# Reading the mutations in an antibody Fv designed against a DUF1876 protein

The target is a DUF1876 domain-containing protein, possibly just one domain of it. The site is a helix face mixing acidic residues with alanines, plus a neighbouring strand and the loop after the helix.

Target sequence: MQEVVPMENRWNVEVTFEEDGTRTAATARLTGPNAPDCVGHGYSRRNPHDKPEPKIGEEVATARALSNLAHELLEKAAADIEAVTHQEAHLHA

Starting Fv: VH: QVQLVQSGAEVKKPGASVKVSCKASGYDFDWYAINWMRQAPGQGLEWMGWIYPLFDKTTYADKFQGRVTFTLDTSISTAYMELSRLRSDDTAVYYCARQYSYTRNLDYWGQGTLVTVSS VL: DVVMTQSPLSLPVTLGQPASISCRSSQSLSNSNGYTYLHWYLQKPGQSPQLLIYLASVRARGVPDRFSGSGSGTDFTLKISRVEAEDVGVYYCMQGLQDPYTFGQGTKLEIK

Folding the sequences together gives this model.
Amino acid sequence: MQEVVPMENRWNVEVTFEEDGTRTAATARLTGPNAPDCVGHGYSRRNPHDKPEPKIGEEVATARALSNLAHELLEKAAADIEAVTHQEAHLHA
Amino acid sequence: QVQLVQSGAEVKKPGASVKVSCKASGYDFDWYAINWMRQAPGQGLEWMGWIYPLFDKTTYADKFQGRVTFTLDTSISTAYMELSRLRSDDTAVYYCARQYSYTRNLDYWGQGTLVTVSS
Amino acid sequence: DVVMTQSPLSLPVTLGQPASISCRSSQSLSNSNGYTYLHWYLQKPGQSPQLLIYLASVRARGVPDRFSGSGSGTDFTLKISRVEAEDVGVYYCMQGLQDPYTFGQGTKLEIK
């Protein structure tokens, strides 16, 4: 008797960074099977008089990018529901 | 509640420039594009372009490219539209509106700003 | 540019009677993502436009259920089941599929 194992559906979030003088930009991109084409963006800016601390800028920018990605996902999901049901949808985090 | 409040009416001469402000409140200003439209007297609506604060990115309709500039002051949640080299056919009510990201509808509109261009 | 054509341009209606407005686009507004980028706005006299229907058929918040939208591809319809005095104004369809976003010419609804 073969065991039935549910197939795991998995999405990944990849965060990449760009430096722009005193600004760190983070992009959080969602990938995976049937994943929505959603991207989150976040920025951090250091005081130009402070020492550069790349990890701190990356931590802040990442947190902001992930927050923006969550927002984009909720709005995308609401729009997808609306396209099917033809009725306004509200989704909250 | 979401609100967009525009600057007051302006009277300009041909060749001048005008700058209209659009102050947003009640939502996260950075996360939604602001679109600009105009409506000449007795006429329909015409899209001029948008600015997206999060990306600091603009798009202008080809008709206005080179004459219109969209800018932001994110510290006061305000978008600006500047139209230069004004002509009499630029007389219109100018509107800002917030764009909903995925469905691209304009869900909240400012009250409009009348710009009159006359010699 | 996507050309949006409304009919009729003038629509006198008796209070309590139905009204119907047509909007046709020069190309399909349906996208492979499942969205139909057709929106309806009402501009009441002396006011700015307000969102009425989006994605061809979804009523915006606060819009009475006597308003309905339908259509796909290039042909769209806005219906009012029973016209009320507050429904007076100019109705615009808009496409949000591609730049430049474009509007229909407007349909002026009046009570006769």

Structures and binding changes alike come from computation, with nothing measured in the lab. H: and L: mark the binder's heavy and light chains, target residues have no prefix, and numbering is sequential along each chain. Every variant builds on the running best, initially the starting Fv.

## 1. L:Tyr54 to Val

Changing L:Tyr54 to Val is predicted to hurt binding badly. This framework tyrosine lies against Glu82 and hydrogen-bonds to it, while the variant cannot be placed reliably on the target. Valine is probably too short and nonpolar to serve that carboxylate, and tyrosine stays.

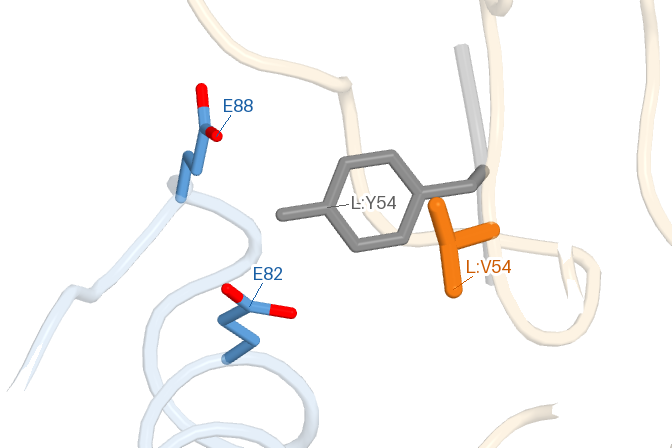
L:Tyr54 to Val near Glu82 and Glu88, with the old side chain gray, the new one orange and target residues blue. Throughout, dashed lines are the polar contacts of just the one model drawn; some don't hold up in repeat predictions, and the text doesn't count them.

## 2. H:Ser101 to Lys

If H:Ser101 becomes Lys, the Fv is expected to bind far better. In CDR-H3, serine only grazes Glu72 and Glu75, whereas lysine forms a salt bridge with Glu72. Longer reach and positive charge likely explain the gain, and this becomes the running best.

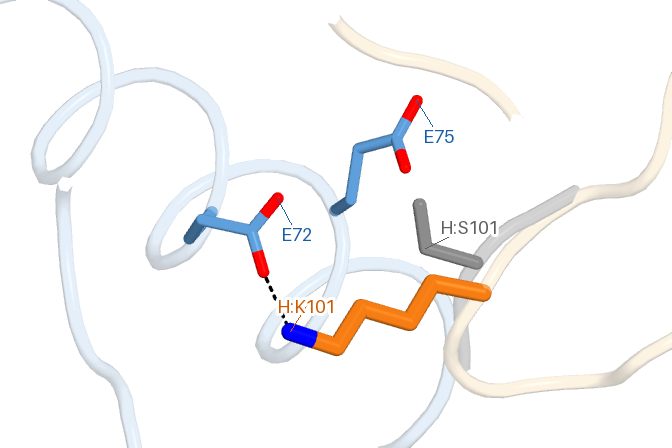
H:Ser101 to Lys beside Glu72 and Glu75.

## 3. H:Tyr100 to Glu, H:Tyr102 to Leu

With H:Tyr100 to Glu and H:Tyr102 to Leu, binding is expected to fall sharply. Both tyrosines rest on Glu75, and H:Tyr102 also touches Lys76 and hydrogen-bonds to Glu72. No dependable pose emerges for the variant. Charge repulsion and lost ring contacts are both plausible causes, and the pair is dropped.

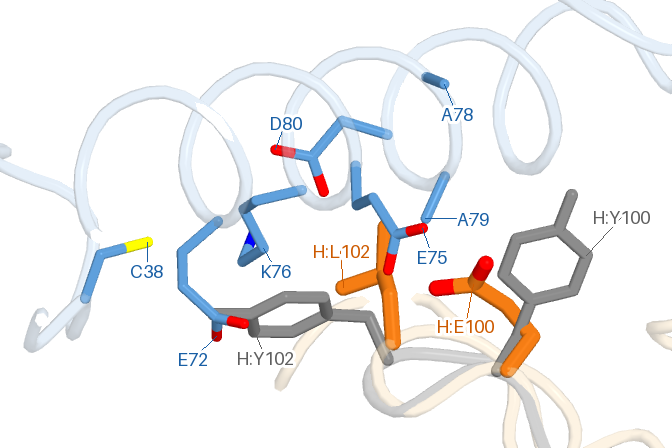
H:Tyr100 to Glu and H:Tyr102 to Leu, overlaid on the earlier design's pose near Glu72, Glu75 and Lys76.

## 4. H:Thr103 to His

After H:Thr103 to His, the modelled grip is looser than that of the running best. Histidine keeps threonine's contact with Ala79 and adds a hydrogen bond to Glu82, while H:Tyr100 gains one to the Glu75 backbone. However, L:Val58 loses its packing against Glu82, so the larger ring may disturb that shared spot. Threonine stays.

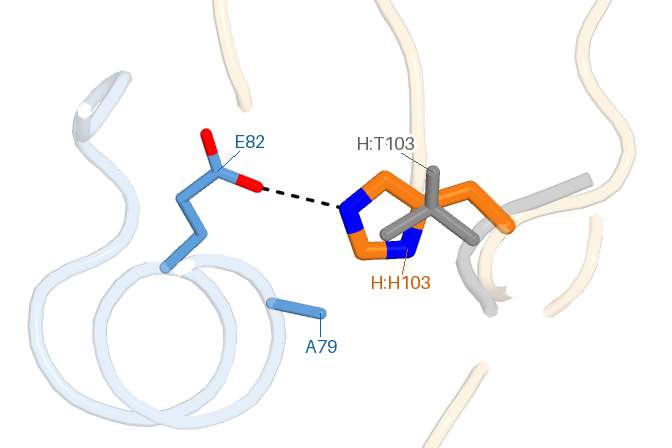
H:Thr103 to His beside Ala79 and Glu82.

## 5. H:Tyr102 to Leu, L:Ser57 to Ala

Evaluated together, H:Tyr102 to Leu and L:Ser57 to Ala hurt predicted binding. Leucine retains only the Lys76 contact, and alanine touches His86 without serine's hydrogen bond. The H:Lys101 salt bridge also disappears, as does packing of H:Thr103 on Ala79 and L:Tyr35 on Ala83. Either mutation could be responsible, and neither is kept.

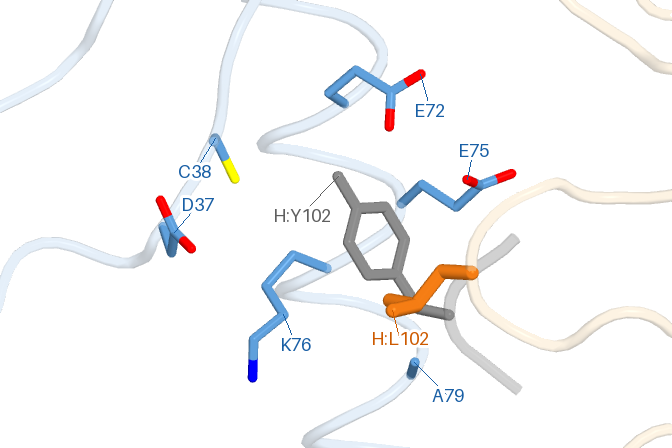
H:Tyr102 to Leu near Glu72, Glu75 and Lys76.

## 6. H:Phe55 to Val, L:Ser57 to Arg

If H:Phe55 becomes Val and L:Ser57 becomes Arg, the Fv is predicted to bind better. Valine sits against His41 on the strand, as phenylalanine does, and arginine contacts His86 but gives up the hydrogen bond. These contacts do not explain the gain. Both mutations carry forward.

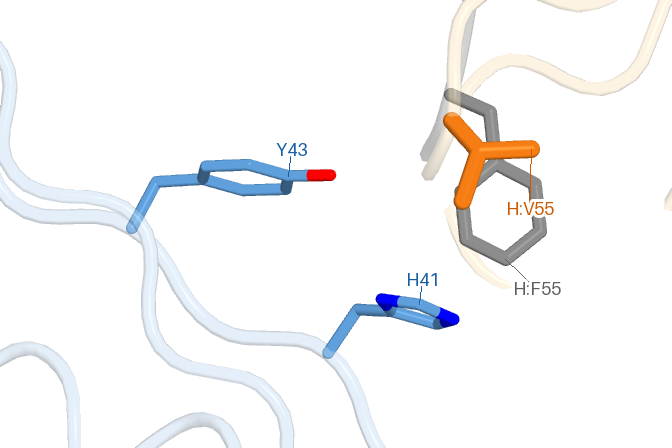
H:Phe55 to Val beside His41 and Tyr43.

## 7. H:Leu54 to Ile, H:Tyr100 to Arg

Once H:Leu54 to Ile and H:Tyr100 to Arg are made, binding is expected to increase. Isoleucine preserves the packing on His41 and Tyr43 and the backbone hydrogen bond to Tyr43. Arginine replaces ring packing on Glu75 with salt bridges to both Glu75 and Glu82. That makes it the likelier contributor, though it is not tested alone. Both join the running best.

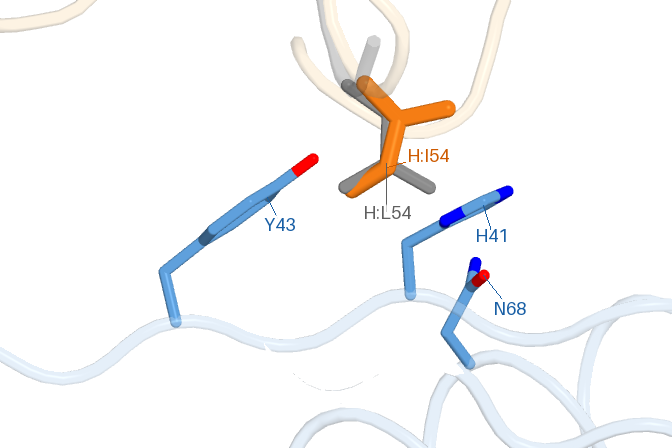
H:Leu54 to Ile near His41, Tyr43 and Asn68.

## 8. H:Tyr52 to Asn, H:Tyr102 to Arg

After H:Tyr52 to Asn and H:Tyr102 to Arg, the predicted hold is far looser. Asparagine loses a faint contact with Glu72. Arginine keeps Lys76 but leaves Glu72 and Glu75, bonding instead to the Asp37 backbone. Elsewhere, H:Ile54 trades packing on Tyr43 for Asn68, and L:Tyr35 loses some hold on Asp80. Positive charge near this helix seems insufficient by itself, and the pair is discarded.

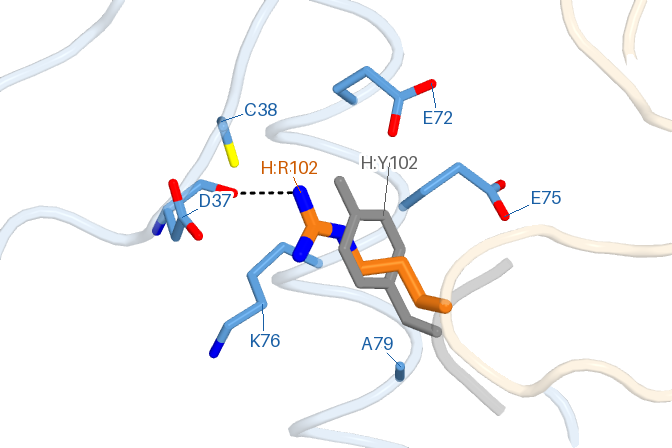
H:Tyr102 to Arg near Asp37, Glu72, Glu75 and Lys76.

## 9. H:Ile54 to Leu, L:Tyr54 to Lys

The combination of H:Ile54 to Leu and L:Tyr54 to Lys neither helps nor hurts computed binding. Leucine matches isoleucine's strand contacts. Lysine replaces tyrosine's hydrogen bond with salt bridges to Glu82 and Glu88, but H:Arg100 loses its own bridge to Glu82, so the effects may cancel. The running best stands.

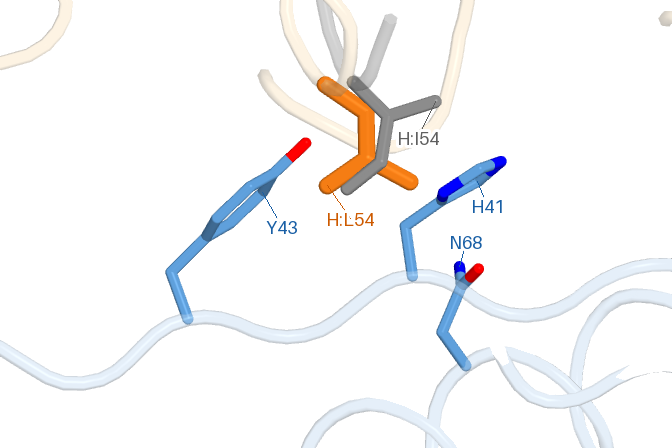
H:Ile54 to Leu near His41, Tyr43 and Asn68.

## 10. L:Arg61 to Ser

If L:Arg61 becomes Ser, the Fv is predicted to bind about equally well. Both residues make a backbone hydrogen bond with Glu88, suggesting that the long charged side chain adds little. The mutation is not adopted.

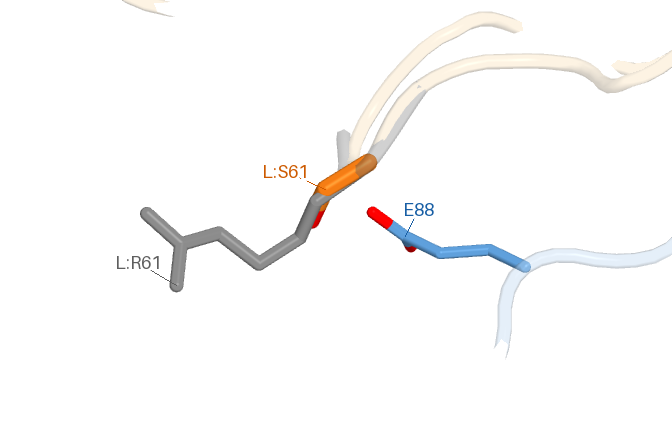
L:Arg61 to Ser beside Glu88.

## 11. L:Ala60 to Gly, L:Arg61 to Ser

With L:Ala60 to Gly and L:Arg61 to Ser, binding is expected to stay level. Glycine, like alanine, merely brushes Glu88, and serine now does the same, without the backbone hydrogen bond. That bond therefore looks dispensable. Neither mutation carries forward.

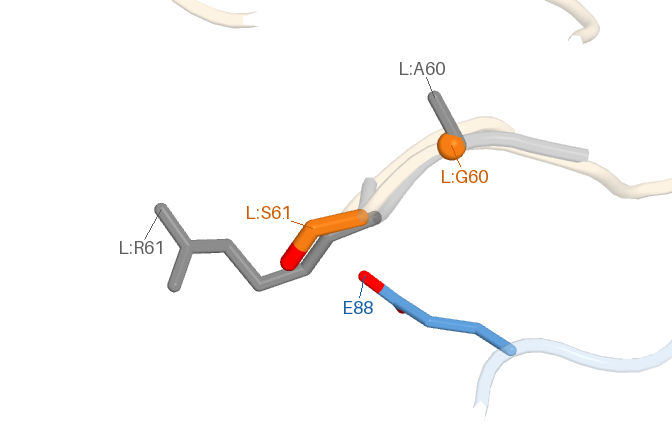
L:Ala60 to Gly and L:Arg61 to Ser beside Glu88.

## 12. L:Val58 to Asn, L:Arg61 to Ser

After L:Val58 to Asn and L:Arg61 to Ser, the Fv is predicted to hold on more loosely. Valine nestles against Glu82, His86, Gln87 and Glu88. Asparagine hydrogen-bonds to His86 and the Glu82 backbone but packs only against His86, while serine bonds to Glu88. Since the serine is neutral alone, lost valine packing is the likely cause. The pair is dropped.

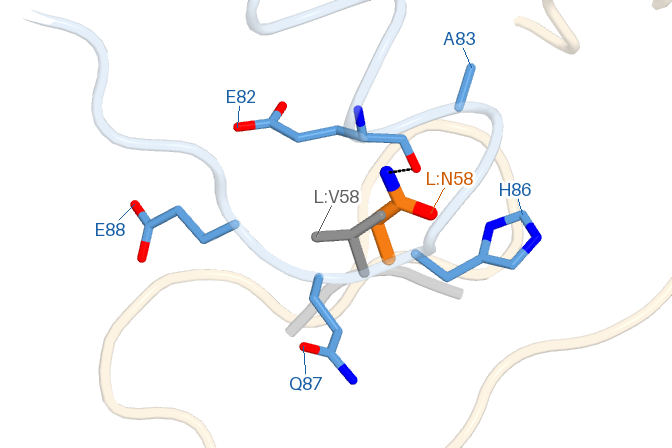
L:Val58 to Asn among Glu82, His86, Gln87 and Glu88.

## 13. L:Tyr35 to Arg, L:Leu55 to Ile

Together, L:Tyr35 to Arg and L:Leu55 to Ile leave predicted binding about unchanged. The CDR-L1 tyrosine covers Ala79, Asp80 and Ala83 and hydrogen-bonds to Asp80. Arginine keeps Ala79 and forms a salt bridge with Asp80, but approaches the positive Lys76. Isoleucine firms up marginal contacts with Glu82 and Ala83. Gains and costs may balance, and the running best stands.

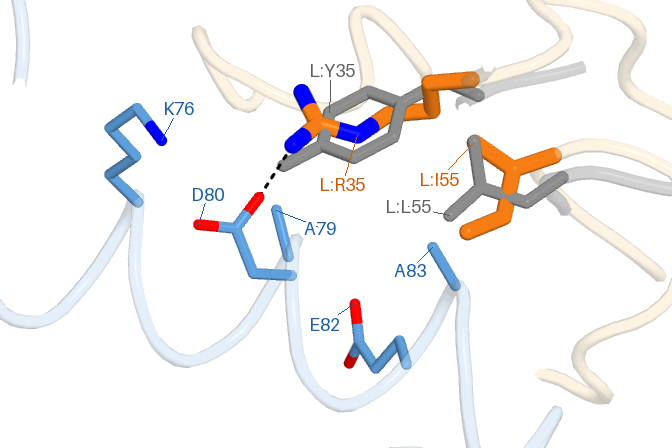
L:Tyr35 to Arg and L:Leu55 to Ile near Lys76, Ala79, Asp80, Glu82 and Ala83.

## 14. H:Arg100 to Tyr, L:Gly34 to Tyr

If H:Arg100 and L:Gly34 both become Tyr, the Fv is expected to bind worse. H:Tyr100 only skims Glu75, forfeiting both salt bridges, and L:Tyr34 engages Ala83 no more than glycine does. Contacts with Tyr43 and Asp80 also thin out. This supports a role for the arginine without isolating it, and neither mutation is kept.

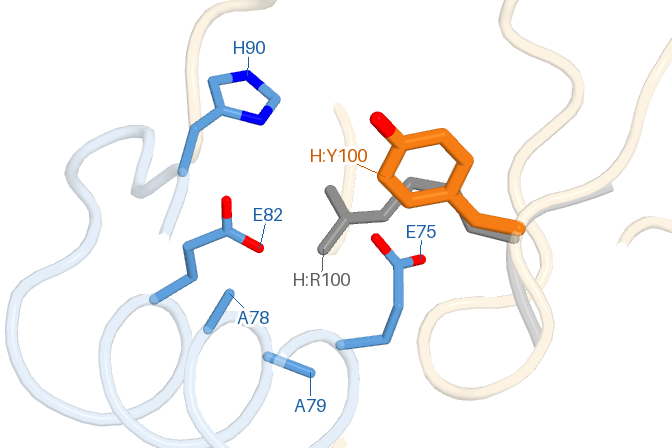
H:Arg100 to Tyr near Glu75, Ala78, Ala79 and Glu82.

## 15. H:Lys101 to Ser, L:Val58 to Asn

Once H:Lys101 to Ser and L:Val58 to Asn are made, predicted binding drops steeply. Serine gives up the Glu72 salt bridge, and asparagine retains only His86 among valine's partners. Variants 2 and 12 suggest that both losses matter. Lysine and valine stay.

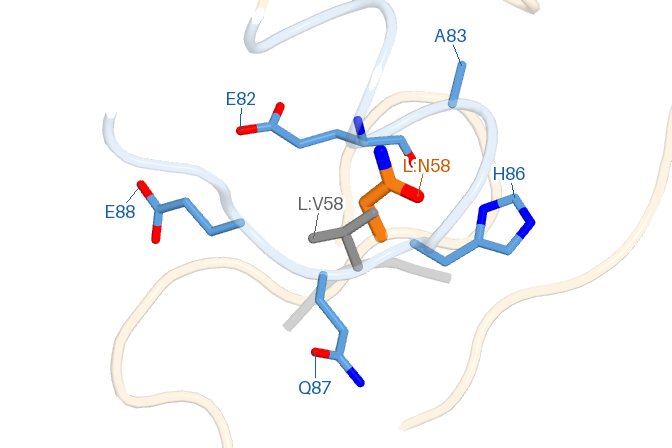
L:Val58 to Asn near Glu82, His86, Gln87 and Glu88.

## 16. L:Tyr35 to Gln, L:Arg61 to Ser

After L:Tyr35 to Gln and L:Arg61 to Ser, the modelled hold is about as tight as before. Glutamine leaves Asp80 but touches Ala83 and hydrogen-bonds to the Ala79 backbone, which may compensate. Serine preserves the backbone bond with Glu88. The running best is unchanged.

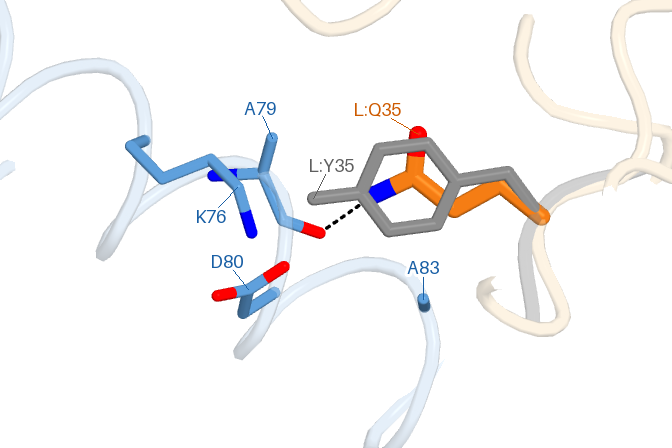
L:Tyr35 to Gln near Ala79, Asp80 and Ala83.

## 17. H:Ile54 to Leu, H:Thr103 to Lys

Pairing H:Ile54 to Leu with H:Thr103 to Lys neither helps nor hurts predicted binding. Leucine again keeps the strand contacts. Lysine stays against Ala79 and bridges to Glu82, but H:Arg100 lets go of that carboxylate, apparently an even exchange as in variant 9. Neither mutation is adopted.

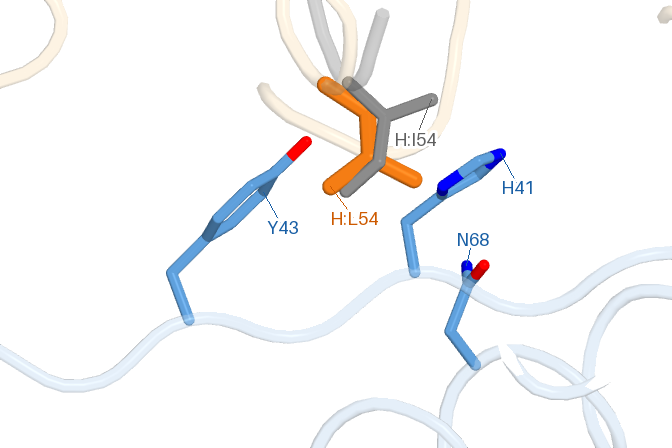
H:Ile54 to Leu beside His41, Tyr43 and Asn68.

## What this target wants from a binder

The overall best is variant 7, predicted to bind far better than the start. It carries H:Leu54 to Ile, H:Phe55 to Val, H:Tyr100 to Arg, H:Ser101 to Lys and L:Ser57 to Arg.

Final Fv: VH: QVQLVQSGAEVKKPGASVKVSCKASGYDFDWYAINWMRQAPGQGLEWMGWIYPIVDKTTYADKFQGRVTFTLDTSISTAYMELSRLRSDDTAVYYCARQRKYTRNLDYWGQGTLVTVSS VL: DVVMTQSPLSLPVTLGQPASISCRSSQSLSNSNGYTYLHWYLQKPGQSPQLLIYLARVRARGVPDRFSGSGSGTDFTLKISRVEAEDVGVYYCMQGLQDPYTFGQGTKLEIK

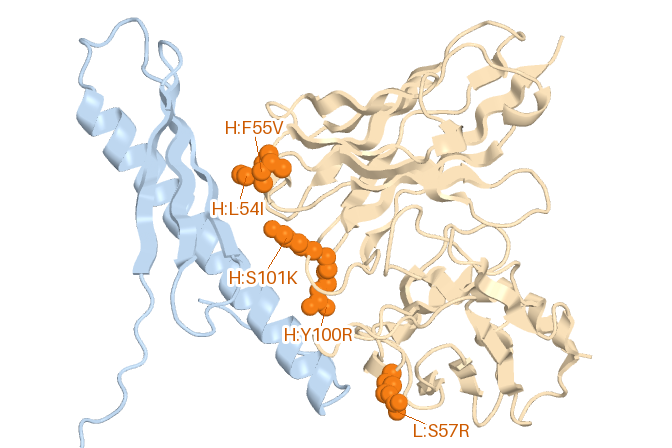
The final complex, with the target pale blue, the binder pale orange and side chains that differ from the start as orange spheres.

The predictions favor long positive side chains facing the helix glutamates: H:Lys101 at Glu72, the best-supported gain, and H:Arg100 at Glu75 and Glu82. Beside them they favor H:Tyr102, although its replacements are only tested in pairs. On the light chain, they favor compact, nonpolar L:Val58 against the loop and a side chain able to bond to Glu82, such as L:Tyr54 or L:Lys54.

Aliphatic H:Ile54 and H:Val55 cover the strand, while aromatic H:Trp31 and H:Tyr32 rest on His71 and are never varied. L:Tyr35, L:Ala60 and L:Arg61 appear tolerant of change.

The predictions argue against placing an acid near Glu75, shrinking L:Tyr54 to valine, or trading snug packing for extra hydrogen bonds. A second positive residue aimed at Glu82 appears merely to displace the first.